Nanobody design against a Crossiella deazaflavin-dependent oxidoreductase

The target is a deazaflavin-dependent oxidoreductase (nitroreductase family) from Crossiella.

Target sequence: MTYLSSANAAERTLTLAAGPERPKLTYHTDGDRLVVFAAVGGAPQHPNWFHEVLTHPEVTVELDGETFPAVAAVTTGPERYRIWSTAVRRTPALAEYQVRAGARTIPVITLRRREV

Starting nanobody, numbered sequentially along the chain: QVQLVESGGGPVEAGGSLRLSCAASGRTDDILKMAWFRQAPGKEREFLSVLGRISRRLSIADSVKGRFTMSRDPAKITVYLQMNGLKPEDTAVYYCAARTLASTASYTIVEAYDDWGQGTQVTVSS

Predicted starting complex, target first:
């Protein structure tokens, strides 16, 4: 019987490796994709890692003790609305972050495992 | 919560094969990993295999490597355990389990899984 550490069970987070950036992010899911938000607690500016994924969408994900390559995509329009609305129902703080962010629309980013 | 239903167990002769299925329903978007375990009479629950839903990583326990494989239906949240070259020692109740987004402290591999099926009996005759 192999033990599993309980350390990551208390947090619904992943580590995103995007160039020099390695933020630890709360995630949601959408089918076979992971979803992360460039919320920064409602800060008025986008985080550096968001700019990294715009330039270099091929990223690495660490999740629940596994590491795998992924492609980041910024959602827009009806897709963004659907994912955001679902996420706010589960994590109401996201709506508060959007209020705090003011004119900055919080990016909603999908991560899909990349075939290599 | 996630509901898990195993099927495909039953009697089989030594050397034979079986394919077990586990269908998931409920909050299936919360699933991180699905796993197979078994429990023989008088023994502790034994880990057999695990498949990451998003990562698609597969791990198989050394005790059954080469004889058992695990796969997923691309269209459904259904996983399979293909068991070949079955031996009387494989006689056990086989369980499907899911590790979900729910936060848990775990000290054993069994405790890492939040939702469990009822199990399906596999009986291998000599």
């Amino acid at each position: 019987m192999t033990y599993l550490s309980s350390a990551n069970a208390a947090e619904r987070t992943l580590t995103l490796a995007a160039g020099p950036e390695r933020p630890k992010l709360t995630y949601h899911t959408d089918g076979d994709r992971l979803v992360v938000f460039a919320a920064v607690g409602g800060a008025p500016q986008h985080p550096n890692w968001f700019h990294e994924v715009l330039t270099h969408p091929e990223v690495t994900v660490e999740l629940d003790g596994e590491t795998f390559p992924a492609v980041a995509a910024v959602t827009t329009g009806p897709e963004r609305y659907r994912i955001w609305s679902t996420a706010v129902r589960r994590t109401p703080a996201l709506a508060e972050y959007q209020v705090r962010a003011g004119a900055r629309t919080i990016p909603v980013i999908t991560l899909r495992r990349r075939e290599v | 919560q996630v509901q898990l239903v195993e099927s495909g167990g039953g009697p089989v002769e030594a050397g034979g094969s079986l394919r077990l299925s586990c269908a998931a329903s409920g909050r299936t978007d919360d699933i991180l990993k699905m796993a197979w375990f078994r429990q023989a009479p008088g023994k502790e629950r034994e880990f057999l295999s695990v498949l990451g839903r998003i990562s698609r990583r597969l791990s198989i326990a050394d005790s059954v490597k080469g004889r058992f494989t695990m796969s997923r239906d691309p269209a459904k949240i259904t996983v399979y355990l293909q068991m070949n070259g079955l031996k009387p020692e494989d006689t056990a109740v086989y369980y499907c389990a899911a590790r979900t987004l729910a936060s848990t402290a775990s000290y054993t591999i069994v405790e890492a899984y939040d939702d469990w099926g009822q199990g399906t009996q596999v009986t291998v005759s000599s």

Every statement about binding here rests on a computed assessment of a modelled structure, with nothing measured.

1. The first variant makes the change G52S in the binder's CDR2, where the glycine only grazes target E66. Predicted binding is essentially unchanged. The new hydroxyl hydrogen-bonds to E66, and binder K33 goes from resting against that glutamate to forming a salt bridge with it. Polar groups must give up water to pair with each other, which may be why these contacts bring no net benefit. The starting design remains the running best.

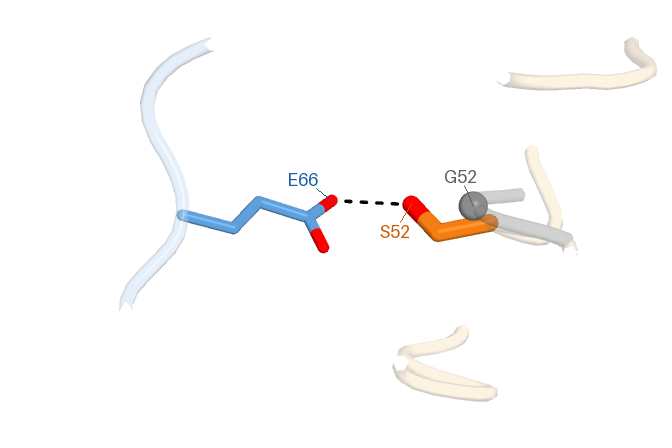
G52S beside target E66, with the old side chain in gray, the new one in orange and target residues in blue. Dashes in these pictures mark polar contacts in a single prediction; only those that persist from model to model count as bonds in the text.

2. A102P changes a CDR3 alanine that makes only glancing contact with target A9 and R12. Predicted binding is greatly improved, and this variant becomes the running best. The binder shifts on the target, and the proline settles against target Y27, L63 and D64. Binder T100 gains a backbone hydrogen bond to target R12, while binder L101 leaves Y27. The ring probably helps both by offering a compact nonpolar surface to the tyrosine and leucine and by restricting the loop to a shape that fits.

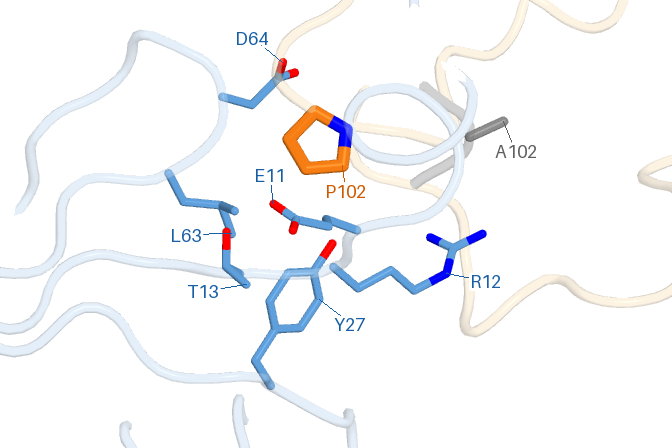
A102P, with the old binder overlaid on the new pose, among target residues including R12, Y27, L63 and D64.

3. In CDR2, I54R replaces an isoleucine that lies against target L34 and F68. The result is a large reduction in predicted binding, so I54 stays. The variant has no reliably modelled placement, and no contacts can be assigned to the arginine. A likely explanation is that leucine and phenylalanine form a hydrophobic patch, which suits a branched hydrocarbon but offers a charged group little compensation for losing its water.

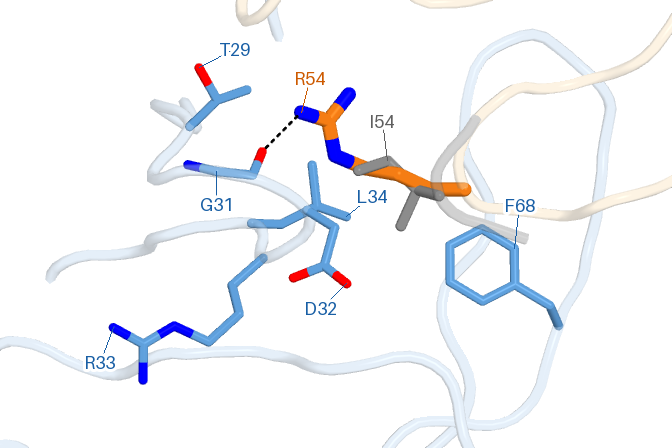
I54R with nearby target residues, including D32, L34 and F68.

4. D29G+G52S pairs a CDR1 change with the serine from variant 1. In the running best, binder D29 hydrogen-bonds through its backbone to target T29, and G52 has no consistent partner. Predicted binding is improved, and both changes are carried forward. G29 keeps the backbone bond, S52 bonds to target E66, and salt bridges appear from binder K33 to E66 and from binder R53 to target D32. Since G52S alone made little difference earlier, D29G may be what matters, perhaps by freeing the backbone or removing negative charge near an acidic surface. It is never tried alone, however, and the serine could behave differently now that P102 is present.

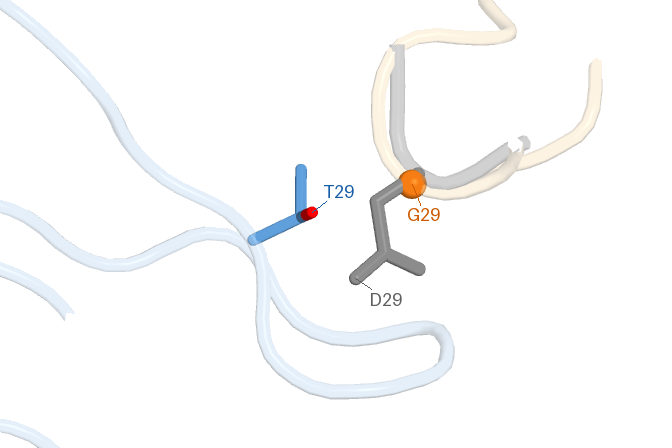
The D29G change next to target T29.

5. S103T adds a methyl group to a CDR3 serine whose backbone hydrogen-bonds to target D64. This leaves predicted binding about where it was, and the running best keeps its serine. The threonine loses the bond and only brushes D64. That suggests this particular backbone contact contributes little on its own.

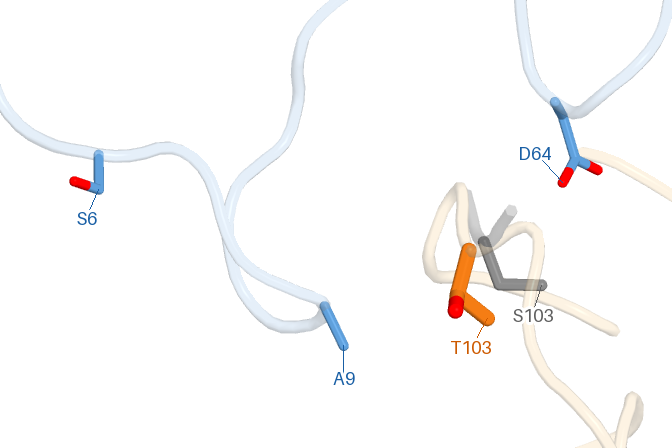
S103T with target S6, A9 and D64.

6. With P102I, the change falls on the CDR3 proline, which in the current model rests on target R12 and D64. Predicted binding is reduced, and the change is dropped. Isoleucine sits against target Y27 and D64, but binder L101 loses its contact with R12 and binder S103 its backbone bond to D64. Nonpolar character alone therefore seems insufficient here. Proline's shape and constrained backbone may also position its neighbors in the loop.

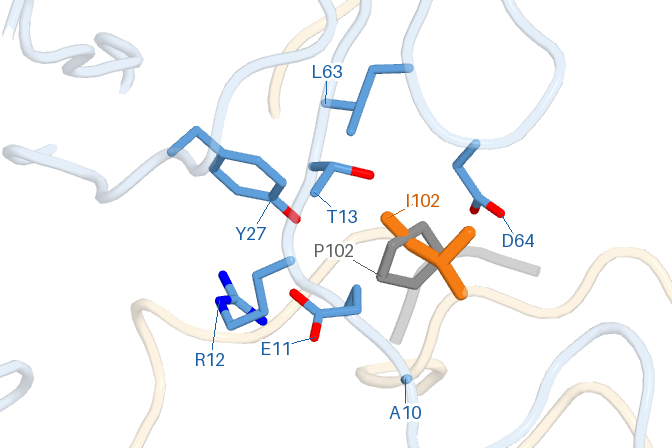
P102I surrounded by target residues including R12, Y27, L63 and D64.

7. P102Y puts an aromatic side chain in place of the same proline, again starting from contacts with target R12 and D64. Predicted binding falls sharply, so the proline is retained. The tyrosine lies against target R12 and R90 and hydrogen-bonds to R90, while the bond from binder S103 to D64 disappears. It is probably too large for the space proline occupies, and its new contacts apparently cannot make up for leaving D64.

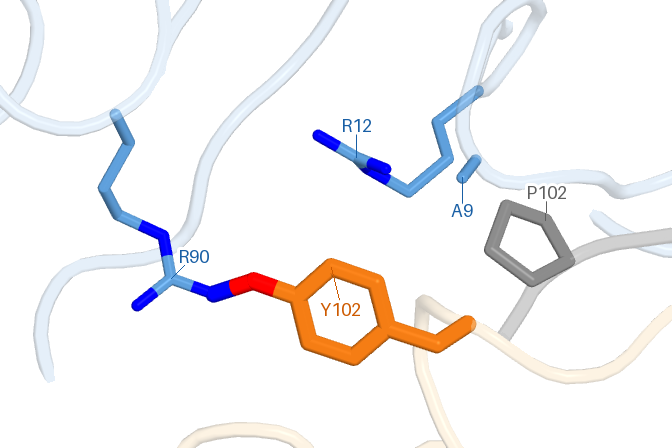
P102Y near target A9, R12 and R90, with the old binder overlaid on the new pose.

8. Elsewhere in CDR3, R99Q swaps an arginine for a neutral amide. The arginine both leans on target D64 and forms a salt bridge with it. Predicted binding is greatly reduced, and the running best stands. The modelled complex is too uncertain to say what the glutamine touches. Being shorter and uncharged, it cannot reproduce the salt bridge, which is the most plausible cause of the loss.

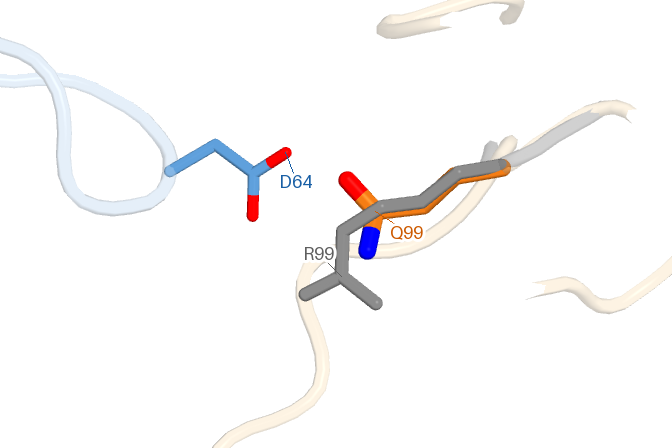
R99Q and target D64, with the variant overlaid on the earlier design's pose.

9. V110P alters a valine further along CDR3 that has no lasting contact with the target. Predicted binding improves, making this the new running best. The proline has no stable target contact either, and the only difference at the interface is that binder R99 stops leaning on target D64 while keeping its salt bridge. The contacts do not explain the gain. Stiffening of the loop is one possibility.

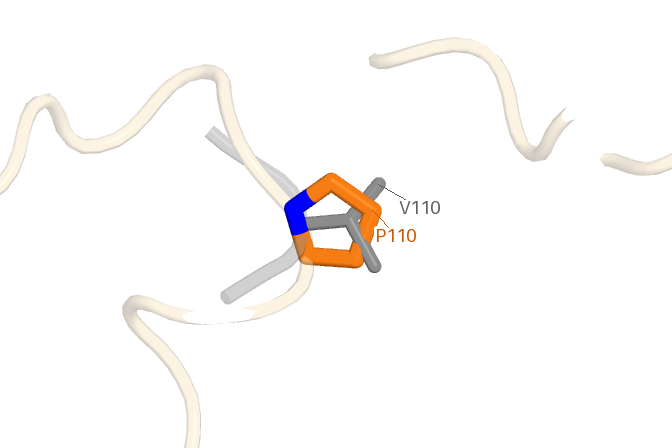
V110P, with no target residue close enough to be drawn.

10. K33H changes the CDR1 lysine that hydrogen-bonds to the backbone of target D64 and forms salt bridges with D64 and E66. There is a large drop in predicted binding, and K33 is kept. Histidine still touches D64 and hydrogen-bonds to it, but the salt bridges are gone, and binder I54 and framework R72 both lose contact with target D32. Histidine is short and mostly uncharged at neutral pH, so it probably cannot serve these neighboring carboxylates as a long, cationic lysine does.

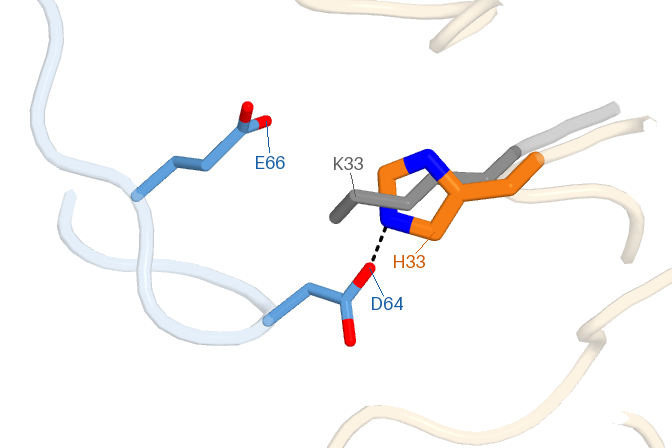
K33H alongside target D64 and E66.

11. Back in CDR2, S55H replaces a serine that hydrogen-bonds to target E66, sits against F68 and makes a backbone hydrogen bond to R113. Predicted binding is reduced, so the serine stays. Histidine keeps a bond to E66 and lies against both E66 and F68, but the backbone bond to R113 now comes from binder I54. Target D32 again loses its contacts with binder I54 and R72. The bulky ring may be nudging the loop out of position, at a cost to the surrounding interface.

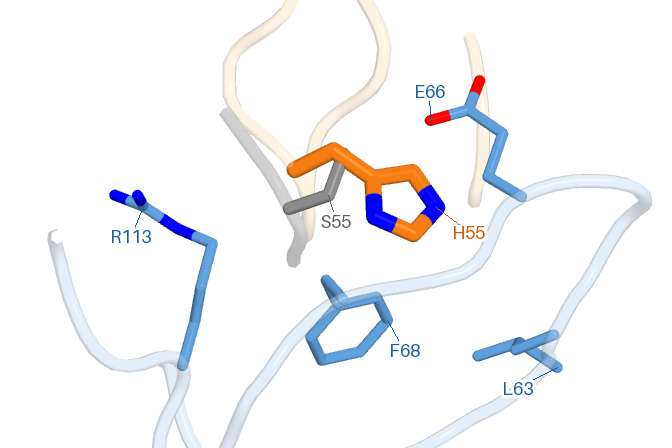
S55H with target L63, E66, F68 and R113.

12. P102A+P110A turns both introduced CDR3 prolines into alanine. In the running best, P102 nestles against target R12, Y27, L63 and D64, whereas P110 has no regular target partner. Predicted binding is much reduced, and neither change is kept. A102 only skims D64, A110 still lacks a partner, and binder L101 and S103 lose their respective contacts with R12 and D64. Variant 2 suggests that position 102 accounts for much of the loss, although the share due to P110A cannot be separated.

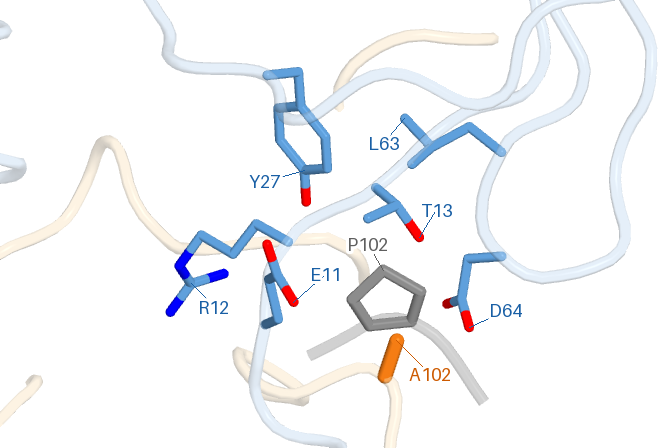
The P102A change among target residues including R12, Y27, L63 and D64.

13. S55N+S103H changes a serine in each of CDR2 and CDR3. Binder S55 contacts target E66, F68 and R113, and binder S103 bonds through its backbone to target D64. Predicted binding holds roughly steady, and the running best is not replaced. N55 keeps the F68 contact and the backbone bond to R113, and trades the E66 hydrogen bond for one to R113. Binder R56 no longer rests on R113. H103 preserves the bond to D64, which needs no particular side chain. Unless the two changes offset each other, asparagine seems easier to accommodate at 55 than the larger histidine.

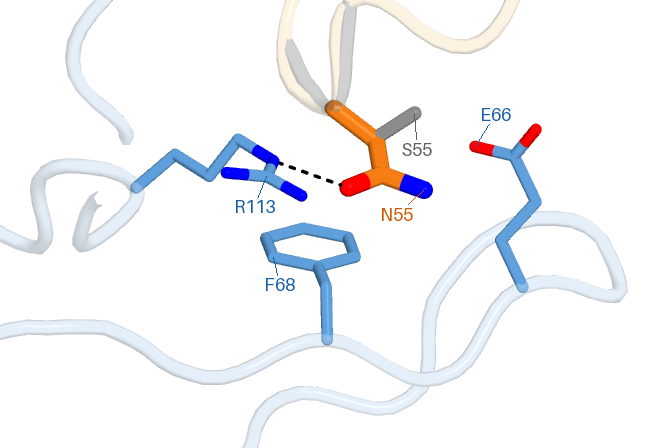
The S55N change with target E66, F68 and R113.

14. R56K+R99K exchanges two binder arginines for lysines. R56 in CDR2 forms a salt bridge with target E115 and lies against the similarly charged target R113, while R99 pairs with target D64. No appreciable change in predicted binding follows, and the arginines are retained. K56 still touches R113 but now forms its salt bridge with target D32, and K99 sits against D64 with the salt bridge intact. Positive charge near an acidic partner appears to count for more here than arginine's exact shape.

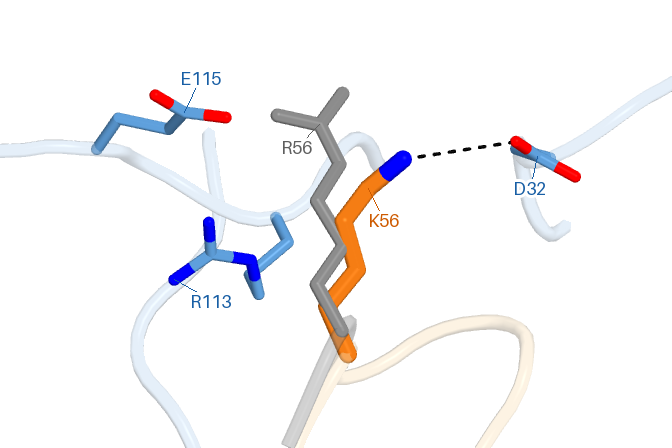
The R56K change with target D32, R113 and E115.

15. R99W places a tryptophan where the binder's arginine forms its salt bridge with target D64. Predicted binding is reduced, and the change is not adopted. The indole lies against D64 and hydrogen-bonds to it. However, binder L32 loses contact with target L63, binder K33 loses its bond to the D64 backbone, and binder P102 comes off D64. Taken with the glutamine and lysine variants, this suggests that position 99 needs a positive charge. Tryptophan's broad surface may recover part of the interaction while crowding its neighbors.

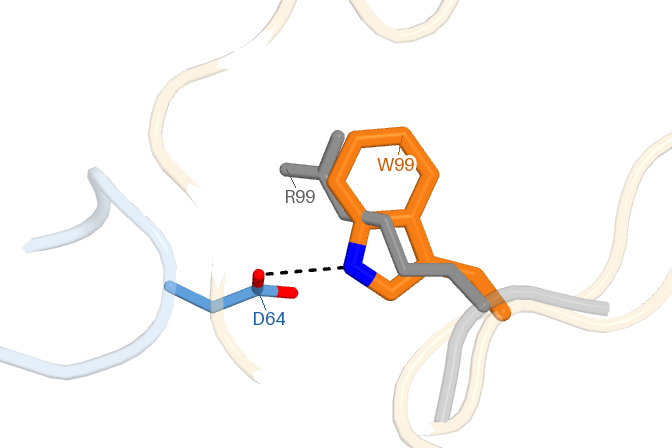
R99W next to target D64.

The best design overall is variant 9, which carries D29G+G52S+A102P+V110P. Its predicted binding is greatly improved over the starting nanobody, and its interface is modelled with confidence.

Final sequence: QVQLVESGGGPVEAGGSLRLSCAASGRTGDILKMAWFRQAPGKEREFLSVLSRISRRLSIADSVKGRFTMSRDPAKITVYLQMNGLKPEDTAVYYCAARTLPSTASYTIPEAYDDWGQGTQVTVSS

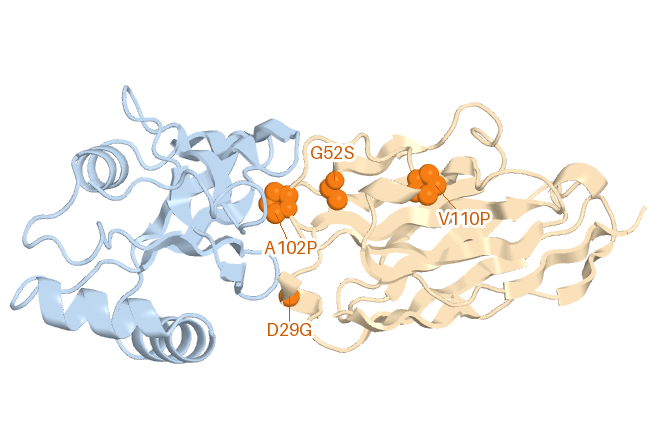
The whole final complex, with the target in pale blue, the binder in pale orange and the side chains that differ from the start as orange spheres.

For this target, the predictions favor a binder that meets the acidic D64 and E66 with long, positively charged side chains: lysine at binder position 33, and arginine or probably lysine at 99. Histidine at 33 and glutamine or tryptophan at 99 all reduce predicted binding, even where a hydrogen bond remains. In the final model, binder R53 and R72 extend this charge pairing to target D32, binder R56 to target E115, and binder D30 to target R12 and R90. Of these supporting positions only 56 is varied, and it appears to accept lysine.

The predictions also favor close nonpolar fits, with binder I54 on target L34 and F68, and binder P102 against target R12, Y27, L63 and D64. Proline at 102 gives the largest predicted gain, and alanine, isoleucine and tyrosine all fall short of it. Proline at 110 is favored despite having no steady contact, as is glycine at 29 together with serine at 52. Binder position 55 seems to suit a small polar residue, while 103 is fairly tolerant. The changes to avoid, by these predictions, are removing the positive charges that face target D64, putting arginine on the hydrophobic patch, and adding aromatic bulk at binder positions 55 or 102.